Client: The target is a DUF192 domain-containing protein from Pararobbsia, possibly just one domain of it: MPANFKKKGEFPSVTLTVNSIKIAAEVAATQPDREQGLMFRASLGKNEGMLFVFDEIAYHCFWMKNTEIPLSIAYITDNGTITDIQEMAAETEDNHCPTQGGKYAIEMAKGWFTANGIKPGMQMQGLPR

The starting design is a minibinder of 63 residues: EDDYPYSGNAITILPLDEEKGIYEVTVRKRGKLVKFIVEIPADKLGEDPVKIVAKAVKKFLKQ

Structure prediction before any mutation:
């Protein structure tokens, strides 16, 4: 792991709620943190993930190069609405883009959203403003 | 050495004027964060802008 990357616990954290389920999310709110994402993580804990916070409403696209675990991503509007959910295979270079502009994205372990009954149109609570 | 960004957020496509199809792309190229403008052709303004812009980004990264 490169020396300039943050370790688990070095990101700010937030508790989010969707469908009455609590998420313990690390927060990537700076350009370097958003580019690092969950790179070099060997696992995620139960109901743990990473919330990406952007400064602009835009199409924020993600990829999985150097990400060793498969993930699911939910794209979220500035109002907290989940717009789409995509599955991302580990260590792939495909671009994953939202269907609408938004201000947040959240990455969880692959299959987490389906396993917890979370679908587009649901509201994420606790998002930092 | 740094040919492409790390994982996580790789490309950002910011609408500058959706009606005119003008978007600003932010991407890391050769280790540097760069910005450039993509204008959607008038005859394609009703189509998915992300698909058109992503094609332009792929071309830009190969230059």
């Amino acid at each position: 792991m490169p020396a300039n990357f943050k370790k688990k616990g070095e990101f700010p954290s937030v508790t989010l709620t969707v469908n009455s389920i609590k998420i313990a999310a690390e927060v990537a709110a700076t350009q370097p943190d958003r580019e690092q994402g969950l790179m070099f993580r060997a696992s995620l804990g139960k109901n743990e993930g990473m919330l990406f916070v952007f400064d602009e409403i835009a199409y924020h696209c993600f990829w999985m190069k150097n990400t060793e675990i498969p993930l699911s991503i939910a794209y979220i509007t500035d109002n907290g609405t989940i717009t789409d959910i995509q599955e991302m295979a580990a260590e792939t270079e495909d671009n994953h883009c939202p269907t609408q502009g938004g201000k947040y994205a959240i990455e969880m372990a692959k299959g987490w959203f389906t396993a917890n009954g979370i679908k587009p149109g649901m509201q994420m609570q606790g998002l930092p403003r | 050495e740094d040919d492409y960004p790390y994982s996580g957020n790789a490309i950002t496509i910011l609408p500058l004027d959706e009606e005119k199809g003008i978007y600003e792309v932010t991407v890391r190229k050769r280790g540097k964060l760069v910005k450039f403008i993509v204008e959607i052709p008038a005859d394609k303004l009703g189509e998915d802008p992300v698909k058109i812009v992503a094609k332009a980004v792929k071309k830009f990264l190969k230059q």

Where do they meet?

Consultant: The binder's first strand and the loop before it form backbone hydrogen bonds with target Tyr59, Cys61 and Trp63. That loop also reaches target Arg34, Phe54 and Phe62. Binder Arg28 pairs with target Glu35, and the binder's helix lies by target Tyr59 and Cys97. All structures and binding changes here are computed predictions, unconfirmed by measurement.

Client: If we change glutamate 24 to leucine, should we expect the binder to improve?

Consultant: No, expect no meaningful change. Neither side chain at this second-strand position keeps contact with the target. The parent sequence, meaning the best design so far, changes only when a variant improves on it.

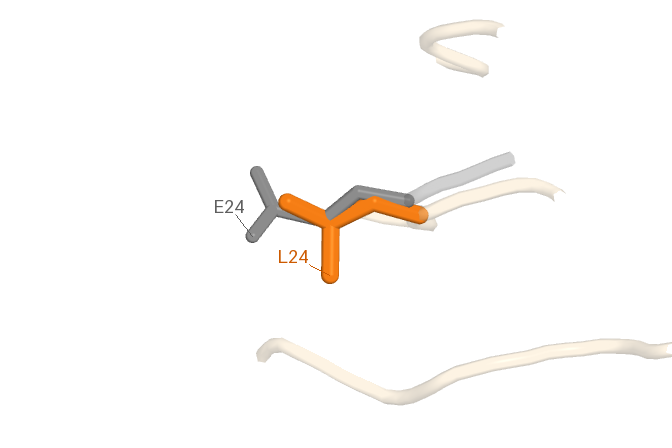
Glutamate 24 to leucine, with the old side chain gray and the new one orange; target residues, blue in close-ups, are too distant to appear. The close-ups each come from a single predicted structure, whose polar contacts are dashed; the text goes by what most predictions agree on, which may be fewer bonds.

Client: How does tyrosine 6 to asparagine compare: better, worse or equivalent?

Consultant: Equivalent, by prediction. In the loop, Tyr6 rests against target Phe5 and Met39, whereas asparagine only grazes the surface. Binder Asp3 gains a salt bridge with target Lys65, which may offset the loss.

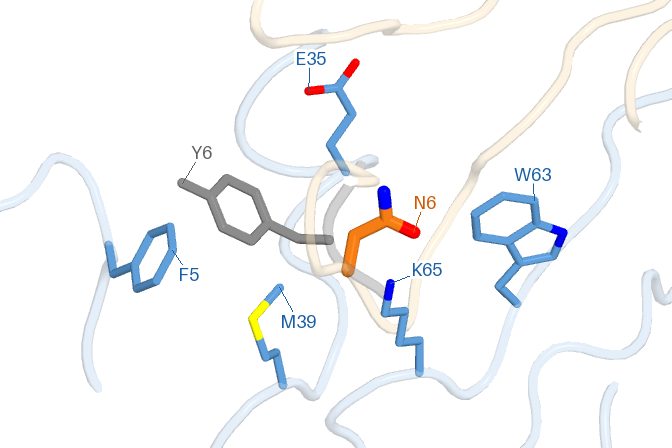
Tyrosine 6 to asparagine, with target Phe5, Glu35, Met39, Trp63 and Lys65.

Client: Does threonine 12 to glutamine make it bind better?

Consultant: No, predicted binding stays about the same. This first-strand position gives up a hydrogen bond to target His60 but still touches it and adds target Glu56 and Ala58, apparently an even trade.

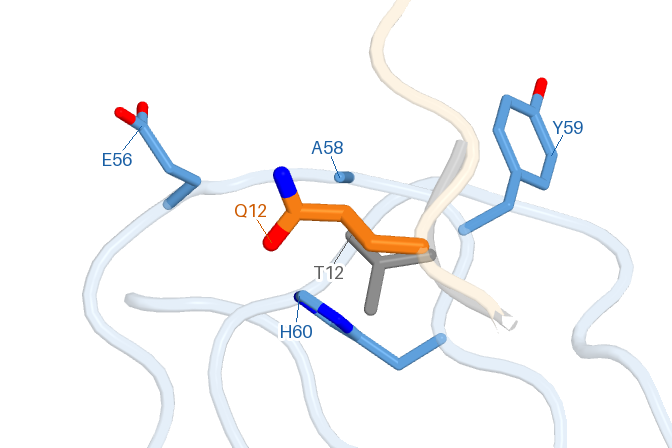
Threonine 12 to glutamine, with target Glu56, Ala58, Tyr59 and His60.

Client: Should we expect a gain from proline 49 to glutamine?

Consultant: No, expect little difference. In the helix, Pro49 only brushes target Tyr59, and glutamine makes no lasting contact. A hydrogen bond appears between binder Glu18 and that tyrosine, without evident benefit.

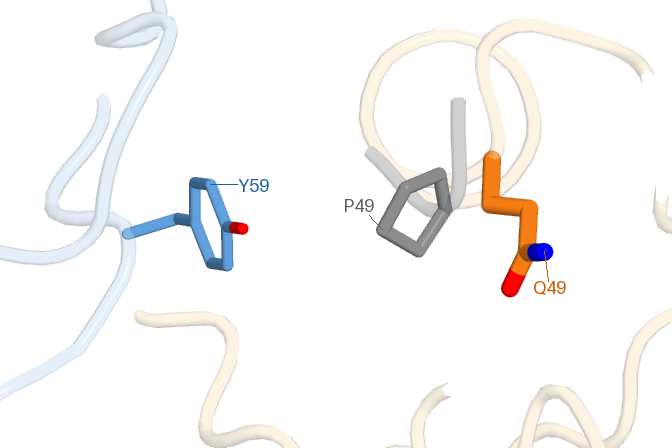
Proline 49 to glutamine, with target Tyr59.

Client: How would you rate alanine 54 to leucine?

Consultant: A better binder, as modelled. Alanine at this helix position has no stable contact, while leucine reaches target Cys97, which binder Val50 also touches. The longer side chain probably extends a small hydrophobic patch. Leu54 joins the parent sequence.

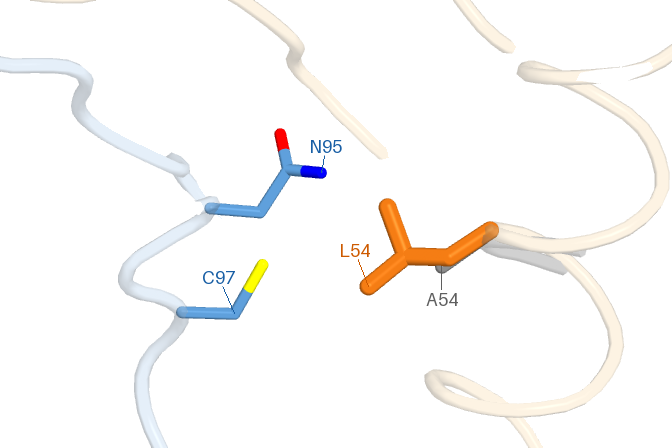
Alanine 54 to leucine, with target Asn95 and Cys97.

Client: On that new parent sequence, does valine 27 to alanine strengthen binding?

Consultant: No, computed binding is much the same. Neither residue engages the target from this second-strand position. Binder Ser7 gains hydrogen bonds to the backbone of target Gln36 and Met39, but they bring no clear advantage.

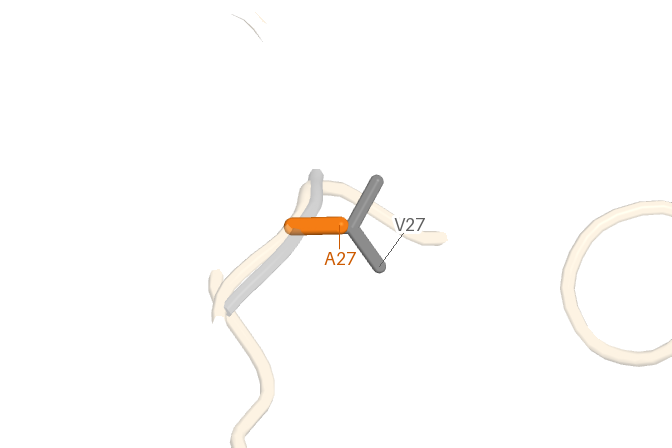
Valine 27 to alanine, with no target residue near enough to show.

Client: Would valine 53 to isoleucine be an improvement?

Consultant: No, expect no real change. Although it neighbors binder Leu54 in the helix, this position stays out of the interface even with the extra carbon.

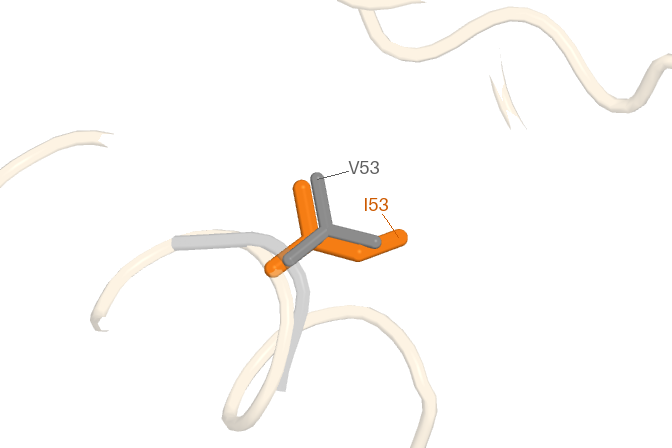
Valine 53 to isoleucine, with no target residue within drawing distance.

Client: Is glycine 8 to alanine better, worse or equivalent?

Consultant: Equivalent in the predictions. This loop residue keeps its backbone hydrogen bond with target Trp63 and adds one with target Glu35. Nearby, binder Tyr6 and Ser7 gain contacts, but binder Asn9 loses hold of target Arg34, and binder Thr12 no longer packs against target His60. The shifts may cancel.

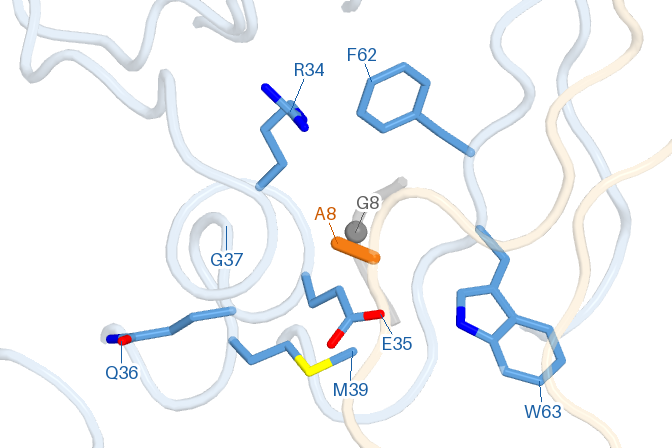
Glycine 8 to alanine, with target residues including Arg34, Glu35, Phe62 and Trp63.

Client: Does arginine 28 to asparagine help it bind?

Consultant: No, it is predicted to bind worse. Arg28 reaches from the second strand to form a salt bridge with target Glu35. Asparagine is short and neutral and hardly meets that carboxylate, so the lost charge pair is the likely cause. Arg28 stays.

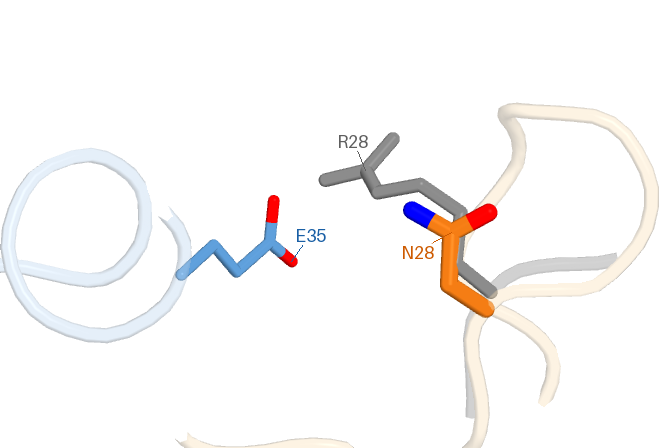
Arginine 28 to asparagine, with target Glu35.

Client: If we introduce asparagine 9 to isoleucine, should the binder improve?

Consultant: Yes, improvement is expected. This loop position keeps its backbone hydrogen bond with target Arg34 and its packing against target Arg34, Phe54 and Phe62. Isoleucine gives up a hydrogen bond to the backbone of target Cys61 but adds contact with target Glu35 and His60. A branched hydrophobic side chain plausibly suits two phenylalanine rings better than a polar amide does. Binder Tyr6 also shifts, leaving target Phe5 and hydrogen bonding to target Asn66. The parent sequence now carries Ile9 and Leu54.

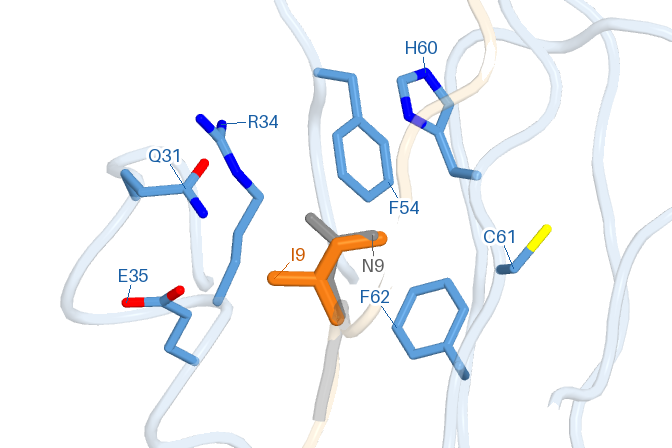
Asparagine 9 to isoleucine, with target residues including Arg34, Phe54, His60 and Phe62.

Client: How does tyrosine 6 to asparagine fare in this background?

Consultant: A worse binder, by prediction. Here Tyr6 lies against target Glu35 and Trp63, with its backbone bonded to target Asn66. Asparagine touches target Met39 and still bonds to Asn66, but the tyrosine's packing is gone, and binder Arg28 loses its close packing with target Glu35. The same substitution is neutral in the starting design, so the ring's value seems to depend on the surrounding sequence. Tyr6 is kept.

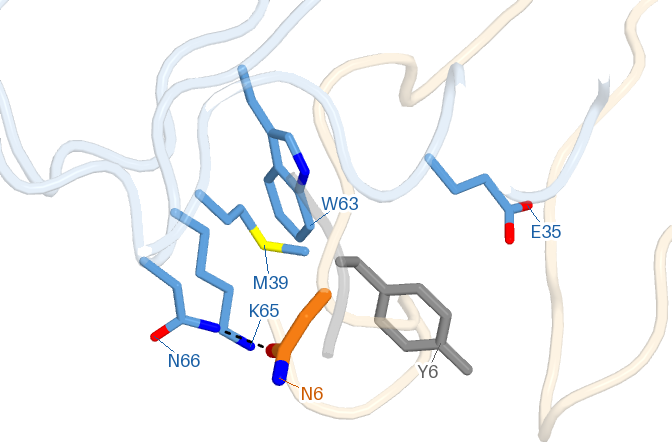
Tyrosine 6 to asparagine, with target Glu35, Met39, Trp63, Lys65 and Asn66.

Client: Does binding go up with proline 5 to leucine?

Consultant: No, modelled binding goes down. Pro5 only skims target Phe5, Met39 and Asn66, and leucine holds no contact, so direct packing explains little. Proline's rigidity may position the loop, since without it the backbone of binder Tyr6 switches its hydrogen bond from target Asn66 to Trp63. Pro5 remains.

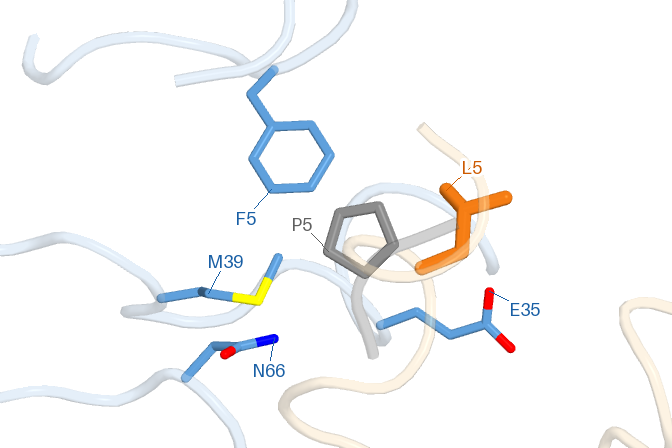
Proline 5 to leucine, with target Phe5, Glu35, Met39 and Asn66.

Client: Should lysine 59 to glutamate improve things?

Consultant: No, expect about the same binding. The charge reverses, but at a helix position where neither residue has a steady partner on the target.

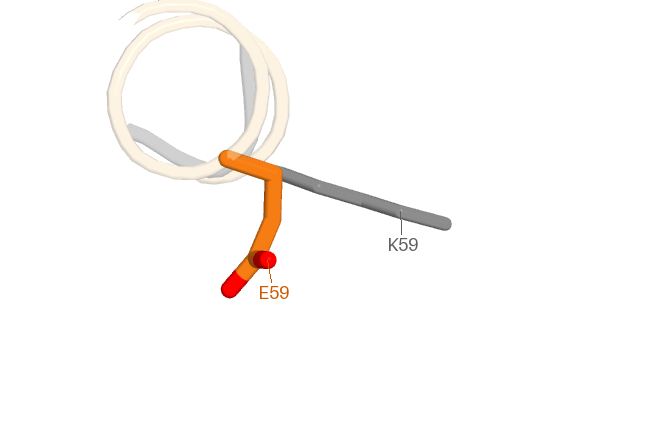
Lysine 59 to glutamate, with no target residue close enough to draw.

Client: What is your assessment of valine 50 to alanine?

Consultant: Equivalent, as computed. Alanine still meets target Tyr59 and Cys97 from the helix, while binder Leu54 moves from target Cys97 to Asn95. This patch appears to tolerate a smaller residue at position 50.

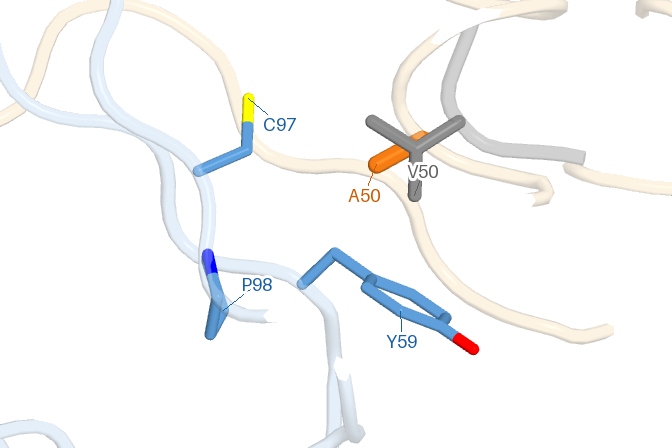
Valine 50 to alanine, with target Tyr59, Cys97 and Pro98.

Client: Does leucine 14 to lysine give tighter binding?

Consultant: No, predicted binding hardly moves. On the first strand, Leu14 sits against target Glu56 and Ala58. Lysine forms a salt bridge with Glu56, but both it and binder Pro15 lose contact with Ala58. The new charge pair may only repay the lost packing.

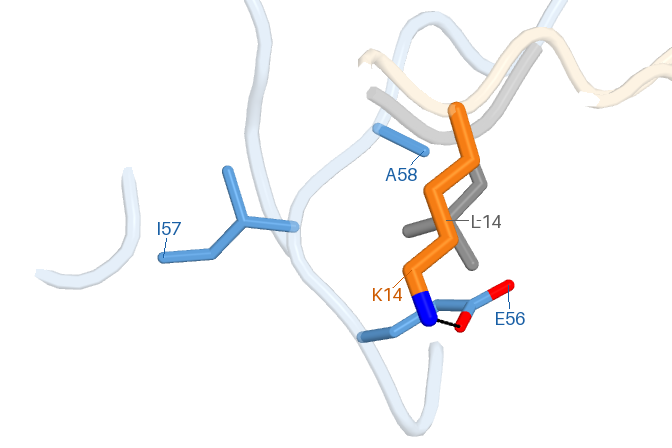
Leucine 14 to lysine, with target Glu56, Ile57 and Ala58.

Client: Would you expect an improvement from arginine 28 to glutamine?

Consultant: No, expect a large decline. Glutamine hydrogen bonds to target Glu35 but cannot form the salt bridge. The loop also loses hydrogen bonds from binder Tyr6 to target Asn66 and from binder Ser7 to target Thr67, though Tyr6 gains contact with target Met39. Both neutral amides fall short at position 28, suggesting that arginine's charge and reach matter.

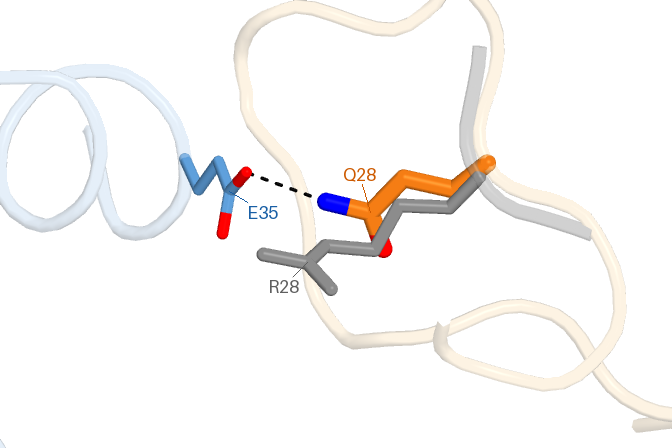
Arginine 28 to glutamine, with target Glu35.

Client: Better, worse or equivalent for leucine 54 to tryptophan?

Consultant: A far worse binder in the predictions. Tryptophan leaves target Cys97 for target Trp63 and Asn95, and binder Ser7, Ala10 and Ile11 gain contacts. The contacts alone don't explain so large a drop, though the bulky ring may fit poorly where leucine sits comfortably. Leu54 stays.

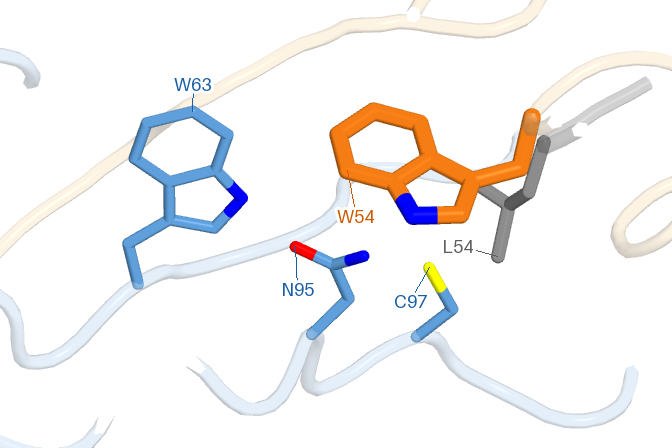
Leucine 54 to tryptophan, with target Trp63, Asn95 and Cys97.

Client: Does leucine 14 to tyrosine make it bind better?

Consultant: No, expected binding is about the same. Tyrosine covers target Glu56 and Ala58 as leucine does, while binder Pro15 loses contact with target Tyr59. Position 14 seems to accept quite different side chains.

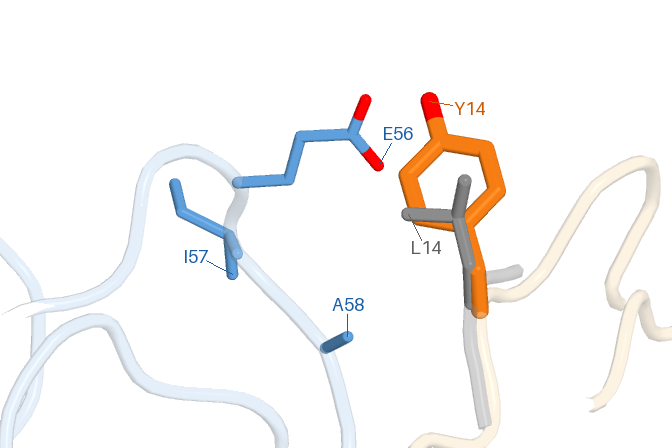
Leucine 14 to tyrosine, with target Glu56, Ile57 and Ala58.

Client: Which design comes out best overall?

Consultant: The one combining alanine 54 to leucine with asparagine 9 to isoleucine. It has a confidently modelled interface and is predicted to bind far better than the starting design: EDDYPYSGIAITILPLDEEKGIYEVTVRKRGKLVKFIVEIPADKLGEDPVKIVLKAVKKFLKQ

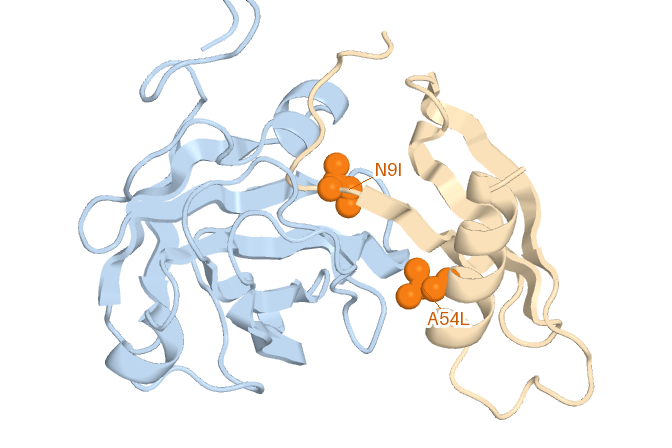
The final complex, with the target pale blue, the binder pale orange, and the substituted side chains Ile9 and Leu54 as orange spheres.

Client: So what does this target want from a binder?

Consultant: The predictions favor a backbone that pairs with the target's strand, here through binder Gly8, Ala10, Ile11 and Ile13 bonding to target Trp63, Cys61 and Tyr59. On that frame, they favor a branched hydrophobic residue at binder position 9 against target Phe54 and Phe62, a long positive side chain at 28 for target Glu35, and a medium-sized aliphatic one at 54 beside target Cys97. With those in place, they also favor keeping Pro5 and Tyr6 in the binder's loop.

They argue against neutral amides at 28, tryptophan at 54, leucine at 5 and, in the improved design, asparagine at 6. Binder positions 12, 14 and 50 touch the target but tolerate the substitutions tried, and changes away from the interface offer no predicted gain.